# Side-chain replacements in a nanobody against a DUF302 protein

The target is a DUF302 domain-containing protein from Gammaproteobacteria.

Target sequence: MKRTKVNLSVTDSAESLTKSLQEKGFKLFCDIDHQANANGVDLEMPASRVLIFGNPVAGTKLMQVDIAMSLDLPLRIAIVDIDGETLIIHQTSEDYCRNYQVEHHPVLKKVEELFATLVSEI

Starting nanobody, numbered sequentially along the chain: QWQLVESGGGLVQAGGSLRLSCTASGFTVSRVDMGWYRQTAGNEREWVAFIYTDGETVYADSVKGRFTISRDNAKNTVYLQMNSLKPEDTAVYYCAADDPEYPFYEHWGQGTPVTVSS

Backbone model:
């Protein structure tokens, strides 16, 4: 996985990513607020959000390479607070190649480029 | 308006060679990731070869060492040189260019059929 430090809060980073995703034609399926969920059961944790996003075109193209990729779809990006710093966490092509039969397929380069672009626009 | 026009397909004997051309209009081929795909009847379109904007190329295992993708910026054209052709290479070949605004969307040509006889 790749971890990238950013200069916005977890909340502001998630809002920036949501806007960028929508501008690129993605649907945001879920915004999971792990800290809010923990607070709802009287447990404490740092800020942690997961955005789950995709569209039928992206999902189909990835699953056409290896149908087992259904386990990791729709795509996900995590925004977490670690020691007062906001980190963006996502999978890499190497992560996908470890788990799936997708070696050298250019669709994985498209996924890497998408994540790089999303992070750069925060 | 982005347009892609494939040419160079036809009938060839096994062991022979063909060069496919994809001429682009509405954009500059060196600024867009582009590739070749192929499709046989009743099957999904499959990736064959790809050229990135930085000039890096990648190939499907089934064609590696036999096919070469290249770019001629002066002619705004991407080529697929196909050598040592096999009957299994028989398909309709499509040129594609990645959409810079909408990830995972491509612009497609109409396809050029290739038949490799034994």
């Amino acid at each position: 996985m790749k971890r990238t430090k950013v200069n916005l809060s977890v909340t502001d980073s998630a809002e920036s990513l949501t806007k960028s995703l929508q501008e690129k034609g993605f649907k945001l399926f879920c915004d999971i607020d792990h800290q809010a969920n923990a607070n709802g059961v009287d447990l404490e944790m740092p800020a942690s959000r997961v955005l789950i996003f995709g569209n039928p075109v992206a999902g189909t193209k990835l699953m056409q390479v290896d149908i087992a990729m259904s386990l990791d779809l729709p795509l996900r990006i995590a925004i977490v607070d670690i020691d007062g710093e906001t980190l963006i966490i996502h999978q890499t092509s190497e992560d996908y190649c470890r788990n799936y039969q997708v070696e050298h397929h250019p669709v994985l380069k498209k996924v890497e480029e998408l994540f790089a672009t999303l992070v750069s626009e925060i | 308006q982005w347009q892609l026009v494939e040419s160079g397909g036809g009938l060839v004997q096994a062991g022979g060679s063909l060069r496919l051309s994809c001429t682009a209009s509405g954009f500059t081929v060196s600024r867009v990731d582009m590739g070749w795909y192929r499709q046989t009847a009743g099957n999904e379109r499959e990736w064959v070869a790809f050229i990135y904007t930085d000039g890096e190329t990648v190939y499907a295992d089934s064609v590696k060492g036999r096919f070469t993708i290249s770019r001629d910026n002066a002619k705004n054209t991407v080529y697929l040189q196909m050598n040592s052709l096999k009957p299994e290479d028989t398909a309709v070949y499509y040129c594609a260019a990645d959409d810079p605004e909408y990830p995972f969307y491509e612009h497609w040509g109409q396809g050029t059929p290739v038949t490799v006889s034994s």

Every structure and every effect on binding described here was computed, not measured.

1. The first variant carried V58F in the binder's CDR2, where valine had only grazed target H104. Predicted binding was reduced, and the starting design remained the current lead. The variant could not be placed reliably on the target, so its contacts offered no explanation.

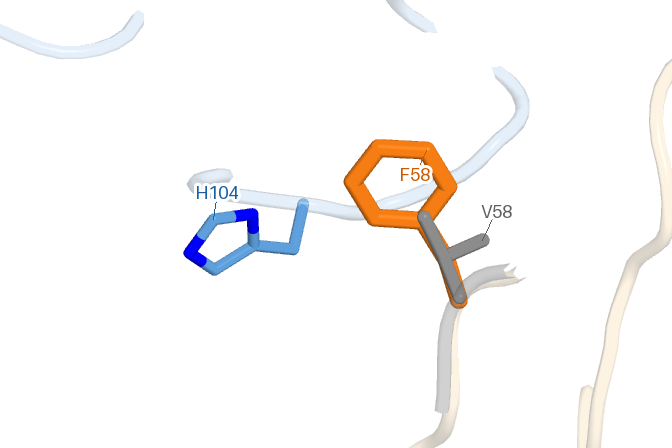
V58F beside target H104, with the old side chain in gray, the new one in orange and the target in blue. In every panel, a dashed line is a polar contact in that particular model; some don't hold up in repeat predictions, and the text doesn't count them.

2. E101D shortened an acidic CDR3 side chain that had brushed target K24. This left predicted binding essentially unchanged, and the replacement was not kept. Aspartate made only glancing contact with target E23 and K24, which suggested that neither acid contributed much.

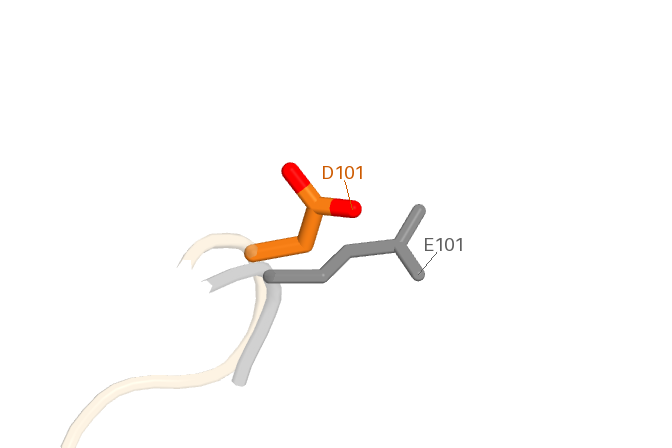
E101D, with no target residue near enough to be drawn.

3. F104Y added a hydroxyl to a CDR3 ring that lay among target F26, A58, V107, K110 and V111, while its backbone hydrogen-bonded to K61. Predicted binding was greatly reduced, so phenylalanine stayed. No trustworthy model of the complex emerged, but this largely nonpolar pocket may have lacked room or a partner for the hydroxyl.

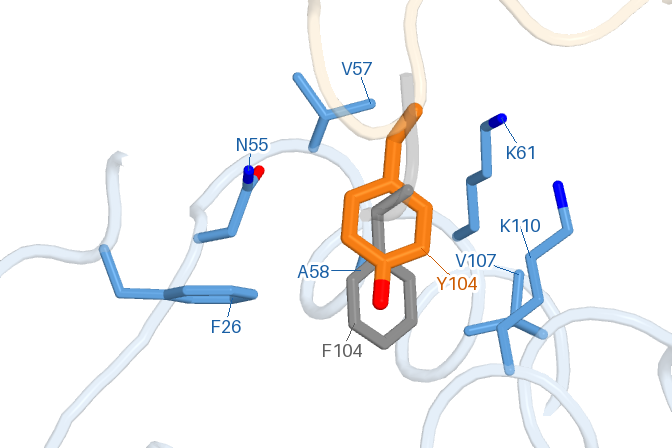
F104Y among target F26, N55, V57, A58, K61, V107 and K110.

4. Y52F removed the hydroxyl from a CDR2 tyrosine that rested against target K109. Predicted binding improved, and this variant became the current lead. The new ring touched target P106 as well as K109. Nearby, binder F50 reached target K110, while binder D54 gained a salt bridge to target K109 and binder E56 settled against the same lysine. Losing the hydroxyl probably let CDR2 sit more snugly on this helix.

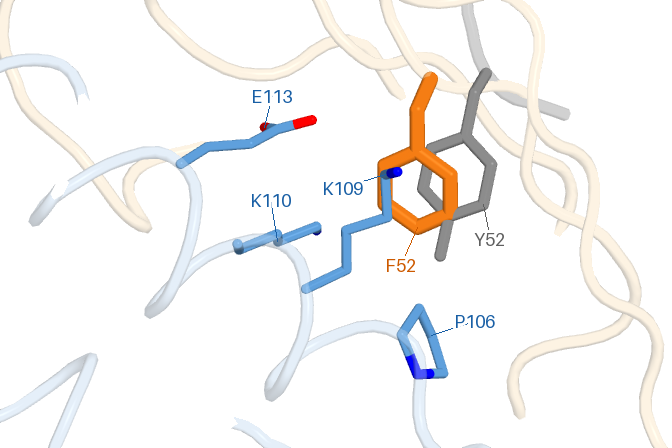
Y52F with target P106, K109, K110 and E113.

5. In CDR3, P103V replaced a proline nestled against target K24, F26 and L114. The result was a large reduction in predicted binding, and proline was retained. Valine kept only a faint contact with target F26. Proline restricts the backbone, so it may have both filled this patch and held the loop in a suitable shape.

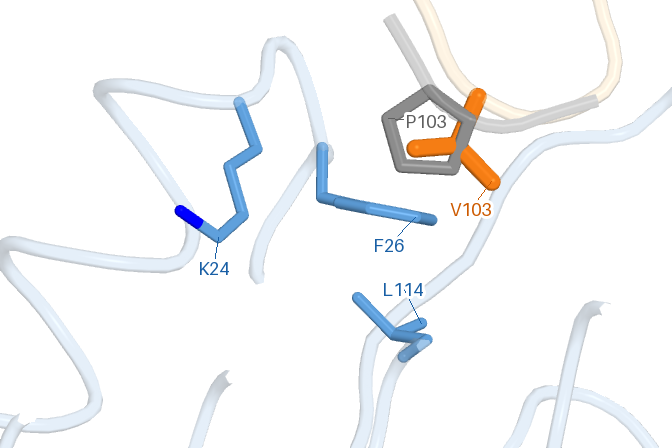
P103V with target K24, F26 and L114.

6. F50Y put a hydroxyl on the CDR2 ring lying against target P106 and K110. Predicted binding was about the same, and the current lead stood. Tyrosine preserved those contacts and added a hydrogen bond to target K110. That bond may only have repaid the cost of drawing polar groups out of water.

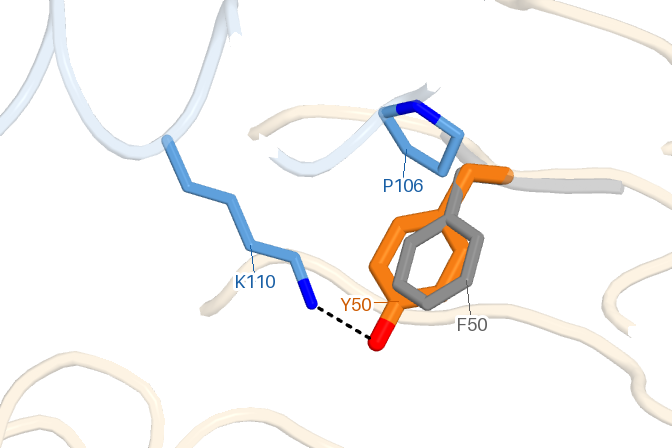
F50Y with target P106 and K110.

7. V58F was next made in the design carrying Y52F, where the CDR2 valine lightly touched target P106. Predicted binding was improved, making Y52F+V58F the current lead. Phenylalanine spread across target H104, H105, P106 and K109. Binder W47 gained a hydrogen bond to target H105, and binder F52 extended its contacts to target K110 and E113. The larger ring apparently covered surface that valine could not reach. Since the same replacement had been unfavorable in the starting design, its benefit seemed to depend on how CDR2 sat with F52 present.

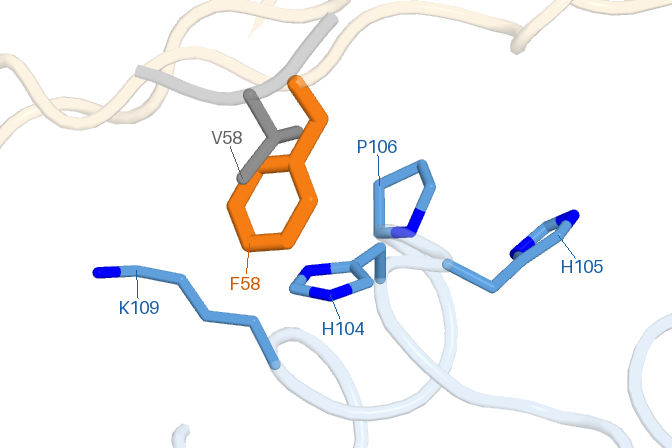
V58F with target H104, H105, P106 and K109.

8. E106F placed an aromatic ring where a CDR3 glutamate had formed salt bridges with target K61 and K110. It reduced predicted binding and was dropped. The ring merely skimmed the lysines, the hydrogen bond from binder W47 to target H105 disappeared, and binder P103 left target L114. New contacts, including a salt bridge from binder D33 to target K110, apparently could not make up for the lost charge pairing.

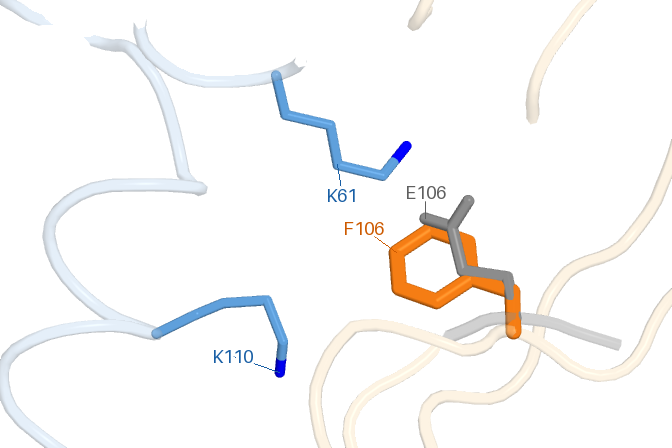
E106F with target K61 and K110.

9. E101R reversed the charge of the CDR3 residue at the fringe of target K24. There was no appreciable change in predicted binding, and glutamate stayed. Arginine only grazed target E23 and K24. Binder Y105 gained contact with target N55, while binder Y102 lost target K24 and G25. Together with E101D, this suggested a peripheral position where charge mattered little.

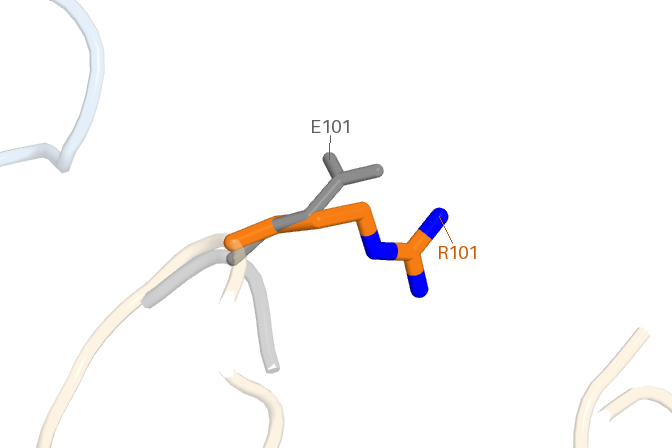
E101R, with no target residue close enough to appear.

10. E56T exchanged a CDR2 glutamate that both lay against target K109 and formed a salt bridge with it. Predicted binding held roughly steady, so the current lead was kept. Threonine still touched the lysine, though without the salt bridge. The charge may have been dispensable because binder D54 also paired with that residue.

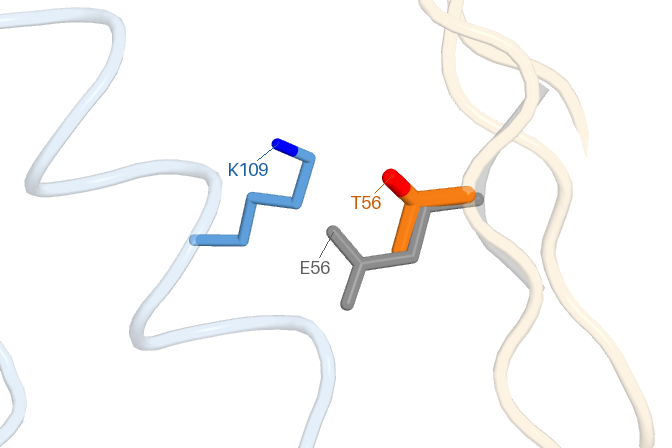
E56T beside target K109.

11. In CDR1, D33N converted an aspartate close to the likewise negative target E113 into a neutral amide. With predicted binding improved, D33N+Y52F+V58F became the current lead. Asparagine formed a hydrogen bond to target E113. It is nearly the same size as aspartate but can donate hydrogen bonds, so it likely turned a repulsion into an attraction with little change in shape.

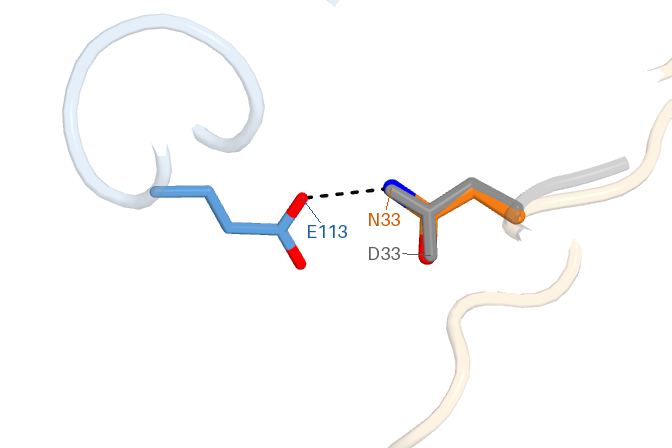
D33N beside target E113.

12. F104N put a small polar residue in place of the CDR3 ring seated among target F26, A58, V107, K110 and V111. Predicted binding fell, and the variant was set aside. Asparagine touched only target F26 and N55, and the backbone hydrogen bond to K61 was gone. Binder Y102, P103 and Y105 also lost contact with target G25, L114 and V57, respectively. Taken with F104Y, this pointed to a pocket suited to a plain nonpolar ring.

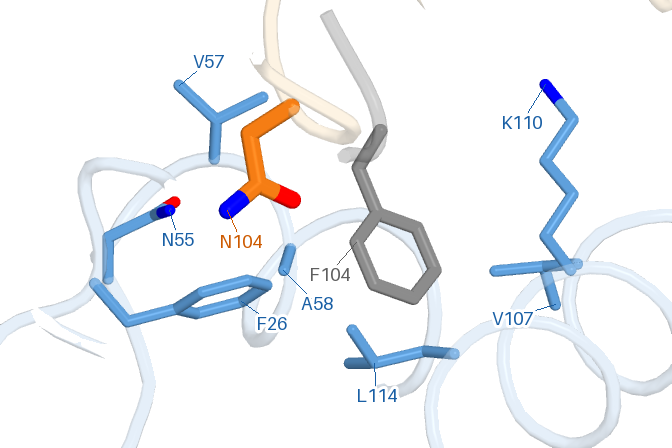
F104N among target F26, N55, V57, A58, V107, K110 and L114.

13. F58P introduced proline where the CDR2 phenylalanine covered target H104, H105, P106 and K109. Predicted binding was reduced, and the current lead stayed in place. Proline made only marginal contact with target H104 and P106, and binder W47, F52 and E56 each lost some of their hold on the target. Its compact ring was probably too small to span this surface.

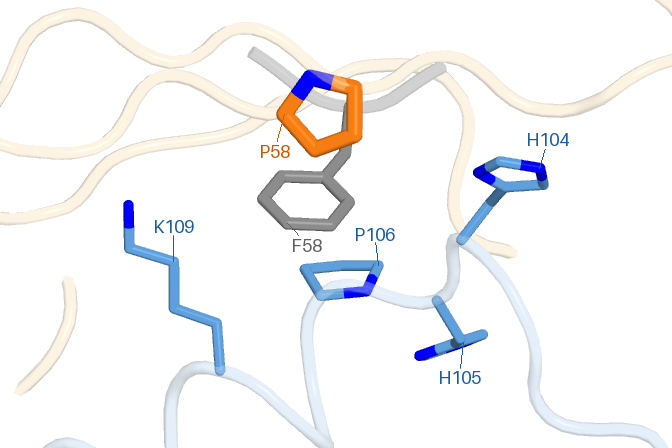
F58P with target H104, H105, P106 and K109.

14. F58N swapped the same ring, lying over target H104, H105, P106 and K109, for a polar amide. Predicted binding was sharply reduced, and the replacement was discarded. Asparagine scarcely reached target H104 and P106, and binder F52 lost target K110 and E113. Loss of the broad aromatic face was again the likely cause, although the contacts did not explain why asparagine cost more than proline.

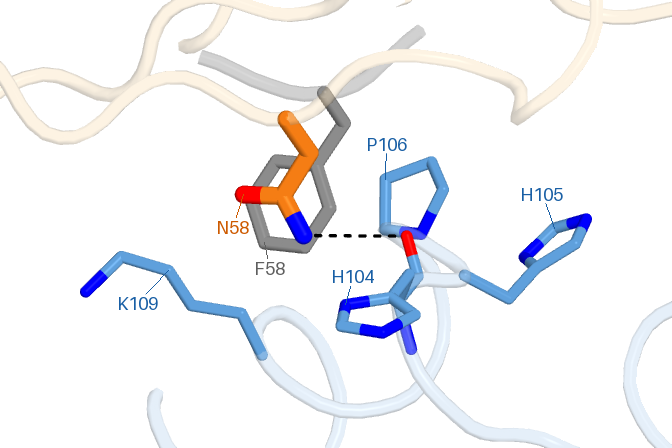
F58N with target H104, H105, P106 and K109.

15. Y102N replaced a CDR3 tyrosine that leaned on target K24 and G25. This lowered predicted binding, so tyrosine was kept. Asparagine hydrogen-bonded to the backbone of target K24 and touched F26, but binder P103 lost its contact with both. Binder E101 gained a salt bridge to target K24 while also approaching the negative target E121. The loop appeared to have shifted, giving up useful packing for less valuable polar contacts.

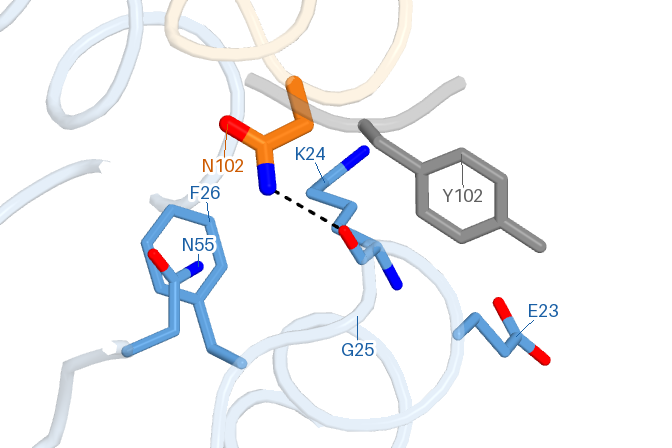
Y102N with target E23, K24, G25, F26 and N55.

16. D98N neutralized a CDR3 aspartate that rested on target K110 and formed a salt bridge with it, but also sat near the negative target E113. Predicted binding was reduced, and aspartate remained. Asparagine made only a hydrogen bond to target K110. Contacts shifted along the loop, with binder Y102 losing target G25 and binder P103 trading target K24 and F26 for K110. Unlike binder D33, this acid had a salt bridge to lose, which probably outweighed the nearby repulsion.

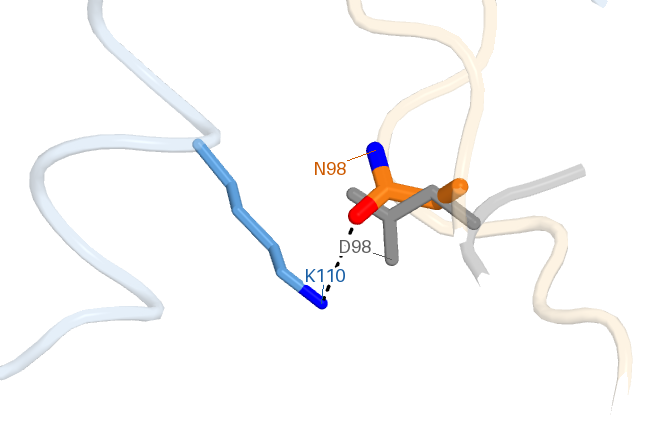
D98N beside target K110.

17. F58S substituted a small hydroxyl-bearing side chain for the CDR2 ring on target H104, H105, P106 and K109. Predicted binding declined, and phenylalanine was retained. Serine formed a hydrogen bond to the backbone of target H104, but binder W47 lost its bond to target H105 and binder F52 lost target K110. A polar contact seemed a poor substitute for broad packing.

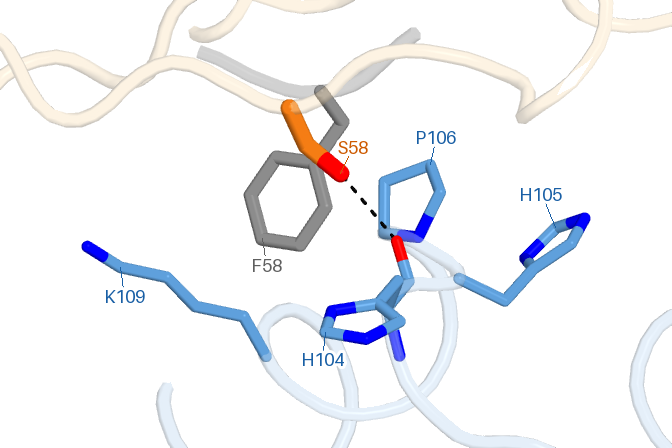
F58S with target H104, H105, P106 and K109.

The best design overall was D33N+Y52F+V58F. Its predicted binding was greatly improved over the start, and its interface was modelled with confidence.

Final sequence: QWQLVESGGGLVQAGGSLRLSCTASGFTVSRVNMGWYRQTAGNEREWVAFIFTDGETFYADSVKGRFTISRDNAKNTVYLQMNSLKPEDTAVYYCAADDPEYPFYEHWGQGTPVTVSS

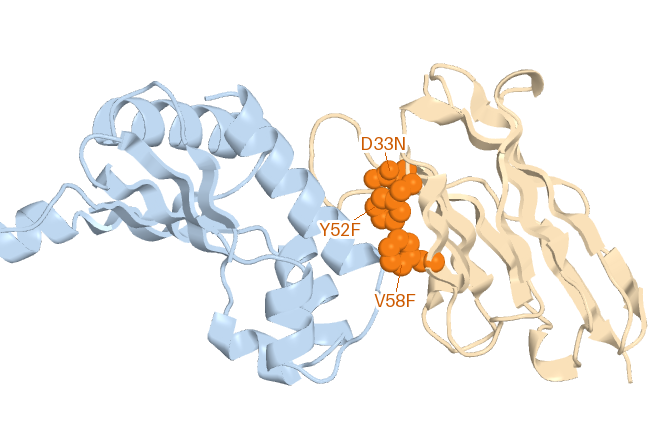
The whole final complex, with the target in pale blue, the binder in pale orange and the side chains changed by D33N+Y52F+V58F as orange spheres.

Against this target, the predictions favor an aromatic CDR2 surface over the stretch from target H104 to E113. Binder F50, F52 and F58 provided it, supported by framework W47. Position 50 accepted tyrosine, whereas position 52 did better with phenylalanine. Phenylalanine at 58 helped only once F52 was present, and in that setting it was preferred to valine, proline, asparagine and serine.

In CDR3, the predictions favor keeping binder Y102 and P103 against target K24 to F26, and binder F104 in the pocket lined by target F26, A58, V107 and V111. Asparagine at 102 or 104 is best avoided, and valine at 103 or tyrosine at 104 even more so.

The favored charges depend on the neighbors. Acids suit binder positions 98 and 106, where both paired with target K110 and the latter also with K61, while a neutral hydrogen-bond donor suits position 33, facing target E113. The replacements tried at binder positions 56 and 101 made little difference to predicted binding.